Fitting a minibinder to a DUF1540 domain

A surface made of loops and short stretches of helix, rich in acidic and other polar side chains, is an awkward thing to bind. Water already suits these groups, so a binder must replace the hydrogen bonds it displaces, with little greasy surface to bury in return. That is the problem posed by this site on a DUF1540 domain-containing protein from Clostridiaceae.

The target sequence is: MPNLSCGVDNCAYNQNDMCSLNSIKVNGSFANHSEATCCGSFVEKGGFTNAAVDMGPAEPATSVACEAEKCCYNKNCKCHAESIDISGDYAQHQDNTECSTFRQE

The starting minibinder, 67 residues long, is: QTLEEAMREVIEELRRENGSFTVRPLSAEPRLLLYRLRNDRTGRILIVKVVRSEEDGRFYVTIREEQ

A model of the two together, with the target as the first chain:
Amino acid sequence: MPNLSCGVDNCAYNQNDMCSLNSIKVNGSFANHSEATCCGSFVEKGGFTNAAVDMGPAEPATSVACEAEKCCYNKNCKCHAESIDISGDYAQHQDNTECSTFRQE
Amino acid sequence: QTLEEAMREVIEELRRENGSFTVRPLSAEPRLLLYRLRNDRTGRILIVKVVRSEEDGRFYVTIREEQ
């Protein structure tokens, strides 16, 4: 499981630059650039969070499912990078976020 | 309003505020445009993303500086 650093301060699940979700999904099946990816688990602060999601204390190690098959760290739709960074200053929607660690071979 | 019209408006506003940019399209998908803008005076690079959300049909704009 990668160590997740999350710079999306406006996400309801962000705690101390970590994620309180036990797993996240990165979208962007056809992404050729990091900007075409996003965190599909994003919820804006002040919005309604989904009570059915699995939450715990925010920890750096996070399970990451990933649709971005062109990323060199993606193996079988899971991220195998040692660490990843999710970014999105002032995000109001998941499309304002991205996986900054994305790298096409 | 189309993705291209939305991107044009963003670029026009950036030009009014910052001057001339050399514009290079990086990616175009049905819901997403990604352009690279180099400020001709300073050499600073901006990455501009415009995406139409499938959830609400609205456009979301992200502008960040490339280092």

All structures and outcomes here come from computational prediction, and none has been checked by experiment. The starting design cannot be placed reliably on the target. Each candidate makes one edit to the binder and is compared with the best design so far.

Q: What does p.Ser53His do on the binder's third strand, where the serine has no dependable contacts to report?

A: It scores below the starting design and is dropped. The binder's placement remains uncertain, so there are no contacts to explain the decline.

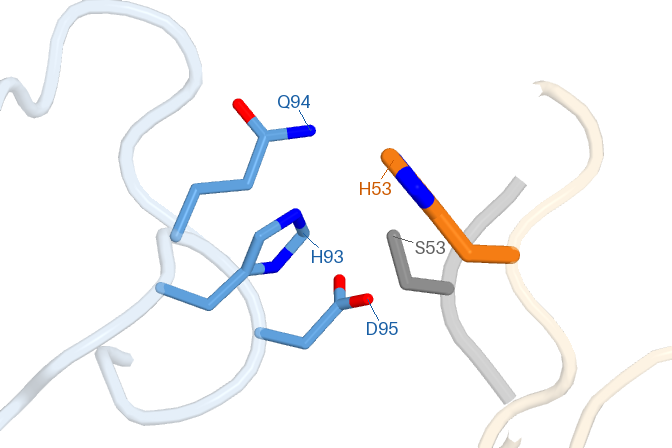
The edit p.Ser53His is shown with the old side chain in gray, the new one in orange, and target His93, Gln94 and Asp95 in blue. In every panel, a dashed line is a polar contact in that particular model; the text goes by what most predictions agree on, which may be fewer bonds.

Q: What about p.Glu66Arg, which reverses the charge of a binder loop residue with no established partner?

A: Predicted affinity is far higher, and the edit is carried forward. The binder now takes a well-defined position, with Arg66 forming salt bridges to target Glu35 and Glu98. A glutamate would probably be repelled by these acids, whereas arginine offers them a positive charge.

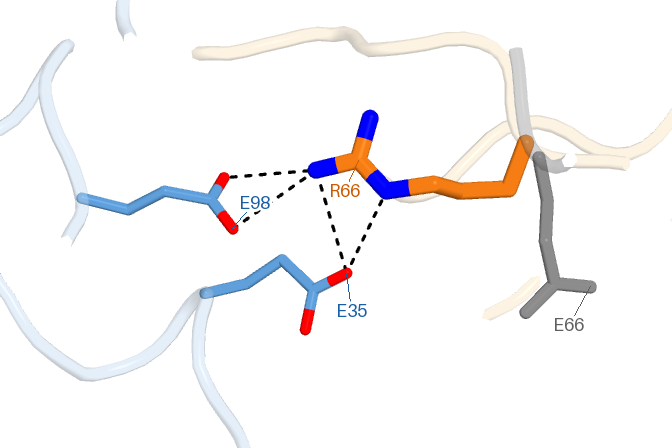
The edit p.Glu66Arg appears beside target Glu35 and Glu98.

Q: Binder Lys49, on the third strand, hydrogen bonds to the backbone of target Glu35, Asp95 and Thr97. How does p.Lys49Arg fare?

A: It is predicted to be severely damaging, so lysine stays. The complex no longer has a trustworthy arrangement. The likely reason is shape: lysine's compact ammonium group can sit among converging backbone carbonyls, where arginine's broad, flat tip may not fit despite its equal charge.

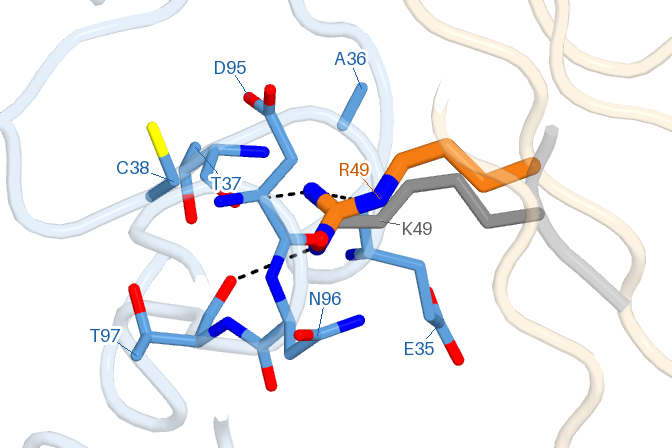
Target Glu35, Asp95, Thr97 and their neighbors surround p.Lys49Arg.

Q: On the first strand, binder Glu29 rests against target Phe30. What follows from p.Glu29Met?

A: Predicted affinity is lower, and the edit is set aside. Methionine still meets the ring. Binder Ser27 gains a hydrogen bond to target Asn32, while binder Arg64 trades its bond to the backbone of target Asp89 for a salt bridge with target Glu98. That exchange may be a poor one.

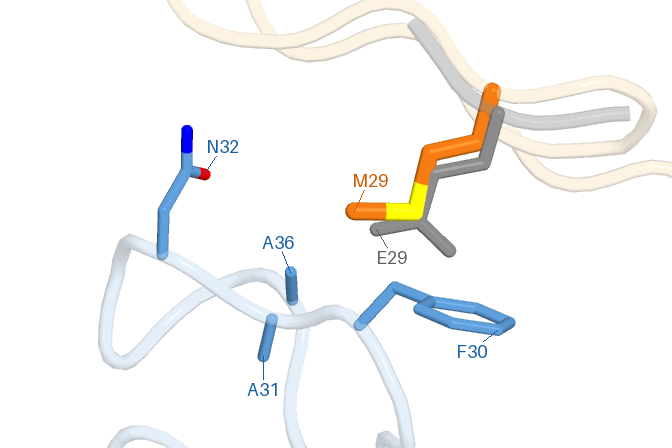
This view shows p.Glu29Met with target Phe30, Ala31, Asn32 and Ala36.

Q: Binder Ser27, on the same strand, only grazes target His33. What is the effect of p.Ser27Glu?

A: The edit is predicted to be helpful and is kept. Glu27 lies against target Ala31, Asn32 and His33, hydrogen bonding to the backbone of the latter pair and to the histidine side chain. Its extra length seems to bring a good acceptor within reach of this loop.

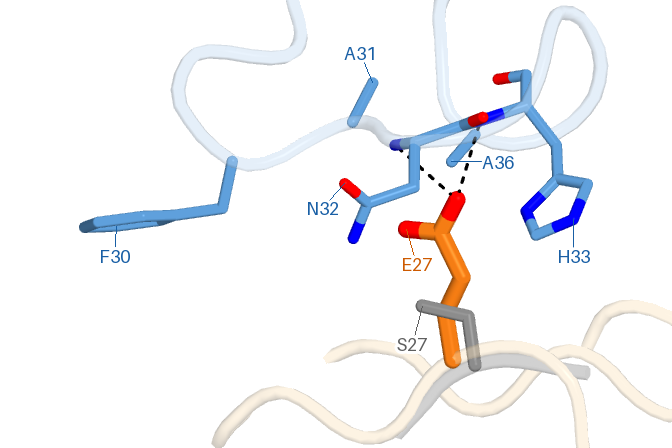
The edit p.Ser27Glu is drawn with target Phe30 through His33 and Ala36.

Q: Binder Ile47, on the third strand, leans on target Glu35. What happens when p.Ile47Val removes one carbon?

A: The change is predicted to be harmless but brings no clear gain, so isoleucine stays. Valine touches the same glutamate, suggesting that this contact does not need the extra carbon.

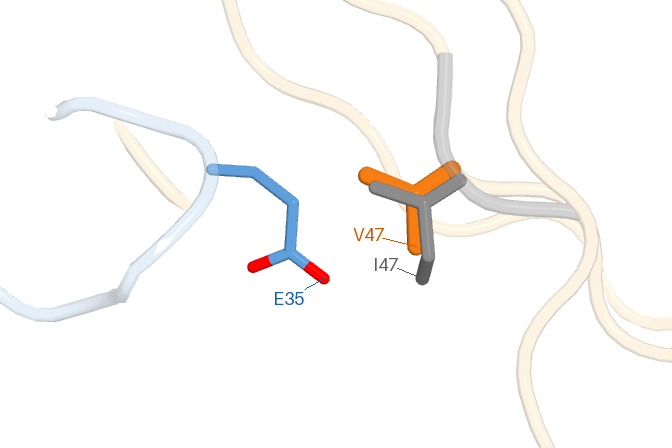
Target Glu35 is shown next to p.Ile47Val.

Q: How about p.Leu26Val, where the binder's first-strand leucine sits against target His33?

A: This candidate scores below the best design so far and is discarded. Valine still reaches the histidine, and binder Lys49 gains a close contact with target Glu35. The shorter side chain may cover the ring less well, though the contacts do not show it.

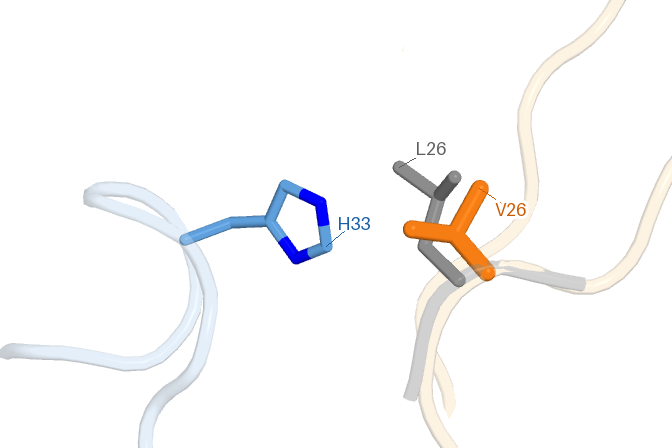
The edit p.Leu26Val is pictured with target His33.

Q: Binder Val61, on the fourth strand, makes only glancing contact with target Asn96. What does p.Val61Ile change?

A: Predicted affinity is essentially unchanged, and valine is retained. Ile61 makes a backbone hydrogen bond to that asparagine, an interaction that makes no direct use of the larger side chain.

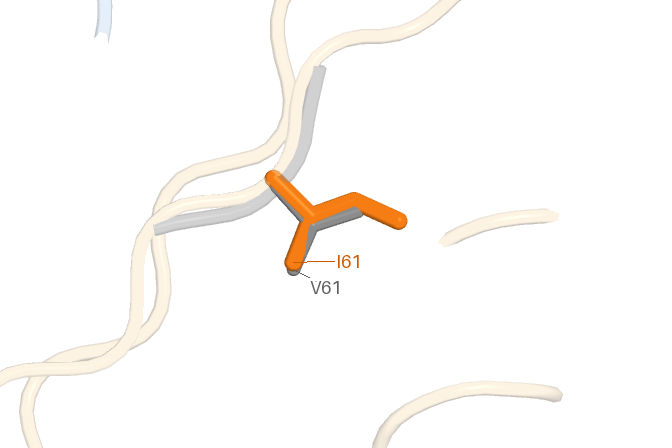
The edit p.Val61Ile is shown with no target residue near enough to draw.

Q: Binder Glu27 nestles against target Ala31 and hydrogen bonds to target Asn32 and His33. What comes of p.Glu27Gly?

A: The candidate scores far below the best design so far and is dropped. The binder can no longer be positioned with confidence. Glycine removes the side chain that engages the loop, and it may also loosen the strand.

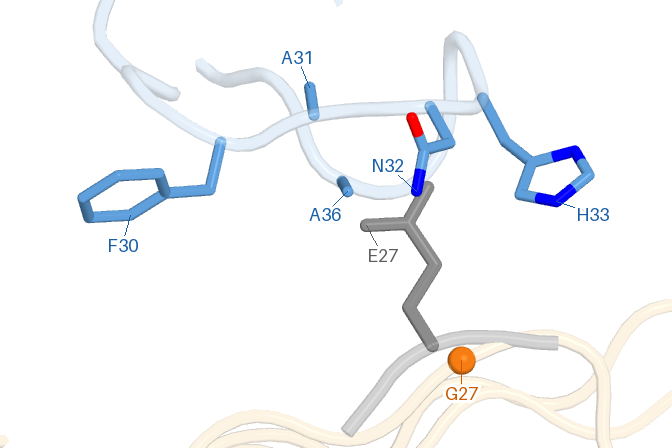
Target Phe30 through His33 and Ala36 frame p.Glu27Gly.

Q: From the fourth strand, binder Arg64 hydrogen bonds to the backbone of target Asp89 and Asn96. How does p.Arg64Gln compare?

A: It is predicted to be harmful, so arginine remains. Glutamine merely brushes target Glu35 and Glu98, and binder Thr62 loses its bond to the backbone of target Asp95. The shorter, neutral side chain probably cannot reach the carbonyls that arginine serves.

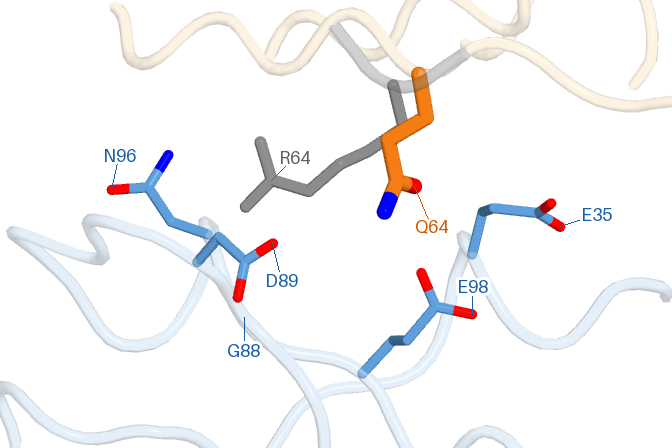
The edit p.Arg64Gln appears with target Glu35, Gly88, Asp89, Asn96 and Glu98.

Q: What if p.Glu29Trp puts an aromatic ring where the binder's glutamate touches target Phe30?

A: It is predicted to be tolerated, with no real gain, and is not adopted. Tryptophan keeps that contact, and binder Lys49 settles against target Glu35. There appears to be room for bulk here but little reward for it.

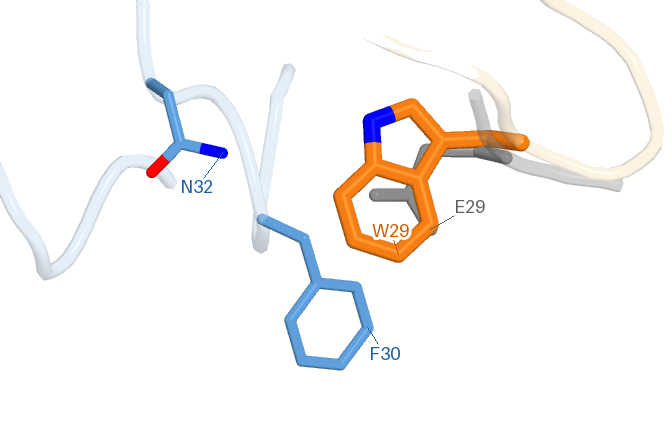
This close-up shows p.Glu29Trp with target Phe30 and Asn32.

Q: And what does p.Glu27Trp do, replacing the glutamate that engages target Ala31, Asn32 and His33?

A: Predicted affinity is much lower, and glutamate stays. No reliable arrangement of the complex emerges. Tryptophan cannot accept hydrogen bonds as a carboxylate does, and its size may crowd the loop.

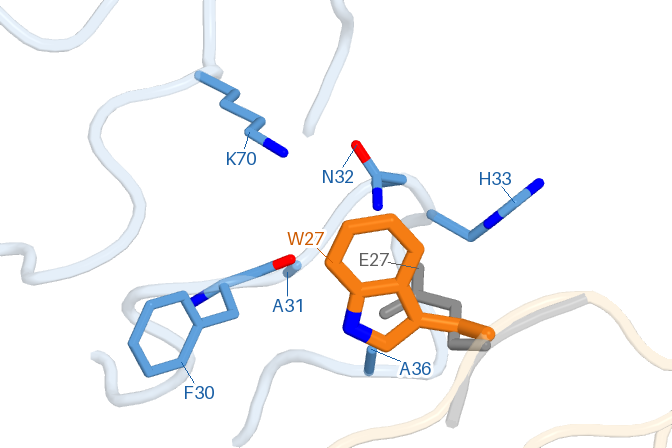
The p.Glu27Trp variant is laid onto the earlier design's pose, with target Phe30 through His33, Ala36 and Lys70.

Q: Binder Leu32, on the second strand, contacts target Ala36 in a helix. What is the result of p.Leu32Phe?

A: The edit is predicted to be very harmful and is rejected. Phenylalanine still touches the alanine, but binder Lys49 loses its bond to the backbone of target Thr97, and binder Arg64 gains a salt bridge with target Glu98. The rigid ring may nudge the surfaces out of register.

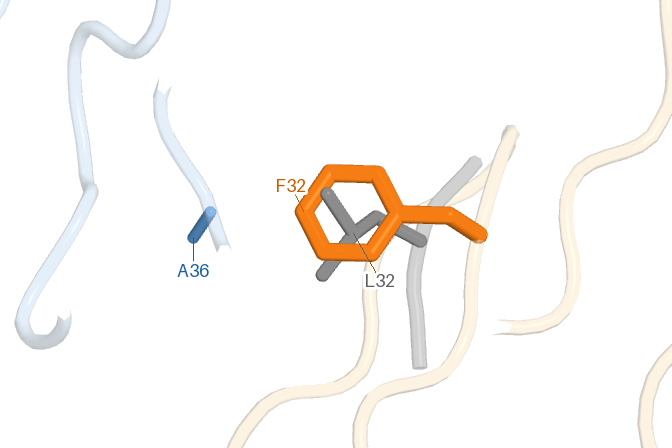
Target Ala36 is drawn beside p.Leu32Phe.

Q: How does p.Glu27Val fare, with a small branched side chain replacing the glutamate against target Ala31, Asn32 and His33?

A: It scores below the best design so far and is not kept. Valine touches only the histidine, and the binder shifts. Binder Leu26 and Leu34 leave target His33, binder Glu29 leaves target Phe30 to hydrogen bond with target Asn32, and binder Leu32 and Lys49 press on target Glu35. Glutamate's hydrogen bonds apparently help fix the binder's alignment.

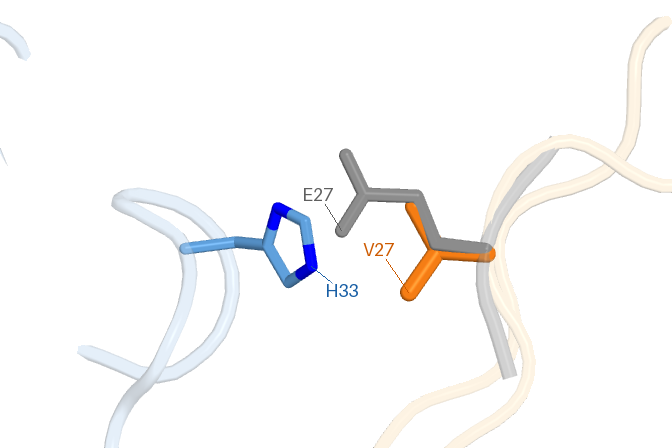
The edit p.Glu27Val is shown with target His33, the old binder laid onto the new pose.

Q: Binder Glu29 still lies against target Phe30. What does p.Glu29Met do now that binder Glu27 is present?

A: Predicted affinity is again lower, so Glu29 stays. Methionine keeps the ring contact, and binder Glu27 reaches target Ala36. Binder Arg64 once more pairs with target Glu98, this time giving up the backbone of target Asn96. The repetition suggests that the cost may arise away from the edited residue.

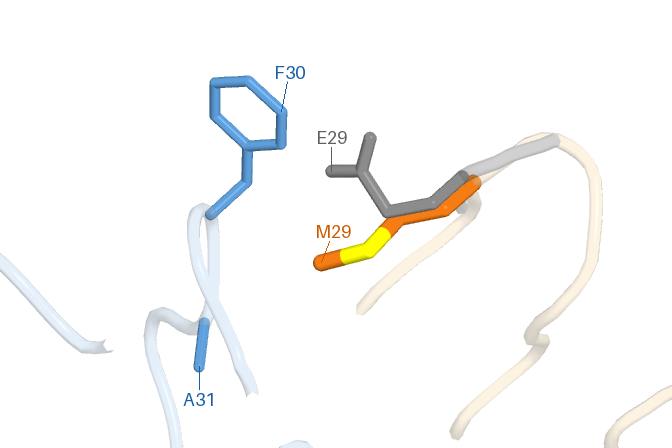
Target Phe30 and Ala31 accompany p.Glu29Met.

Q: Binder Val51, on the third strand, sits against target Asp95. What happens with p.Val51Thr?

A: This is predicted to be advantageous and is carried forward. Threonine preserves the contact and adds a hydrogen bond to the aspartate, although binder Thr62 loses its bond to that residue's backbone. Swapping a methyl for a hydroxyl likely gives the acid a partner with little change in shape.

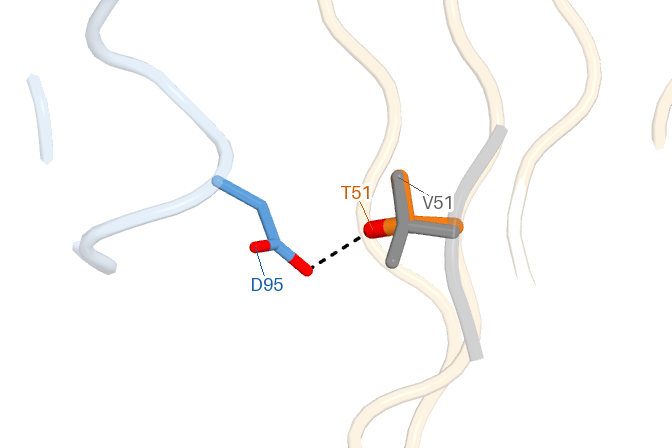
The edit p.Val51Thr is seen next to target Asp95.

Q: With binder Thr51 in place, what does p.Ile47Val do where the isoleucine meets target Glu35?

A: It scores above the best design so far and is kept. Valine holds the same contact, binder Arg66 now also lies against that glutamate, and binder Thr62 regains its bond to the backbone of target Asp95. Only Thr51 distinguishes this candidate from the earlier, neutral attempt, so the smaller side chain may help the threonine-containing interface settle.

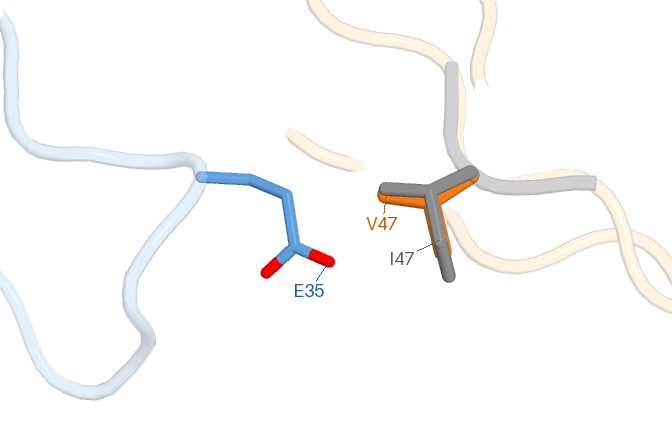
This view shows p.Ile47Val with target Glu35.

The best design overall combines p.Ser27Glu, p.Ile47Val, p.Val51Thr and p.Glu66Arg. It scores far above the start and has a confidently predicted interface.

Its sequence is: QTLEEAMREVIEELRRENGSFTVRPLEAEPRLLLYRLRNDRTGRILVVKVTRSEEDGRFYVTIRERQ

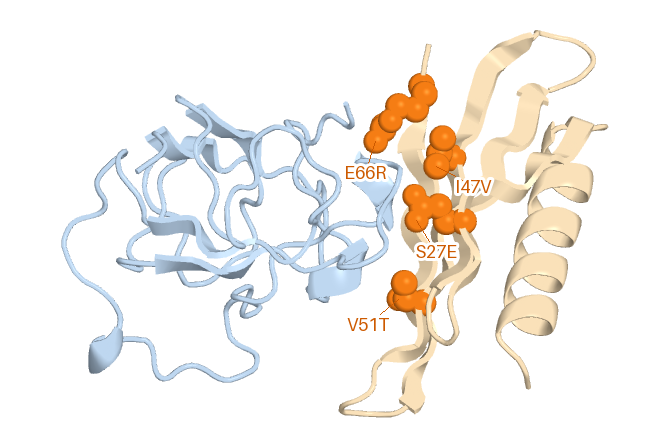
The whole final complex shows the target in pale blue and the binder in pale orange, with side chains that differ from the start as orange spheres.

The predictions favor a binder whose polar side chains match this target's backbone as well as its charges. Binder Arg66 supplies positive charge to target Glu35 and Glu98, binder Lys49 and Arg64 donate hydrogen bonds to backbone carbonyls, and binder Glu27 accepts them from the loop at target Asn32 and His33. A small hydroxyl-bearing residue at binder position 51 suits target Asp95.

Around these anchors, the predictions favor modest aliphatic side chains: leucine at binder positions 26 and 32, and valine at 47 once Thr51 is present. Binder Leu34, Tyr60 and Thr62 also touch the target, though no edit tests them. Binder position 29 tolerates tryptophan but fares worse with methionine. The changes to avoid are removing the glutamate at 27, shortening 26 or 64, putting phenylalanine at 32, leaving an acid at 66, and assuming that arginine can stand in for lysine at 49.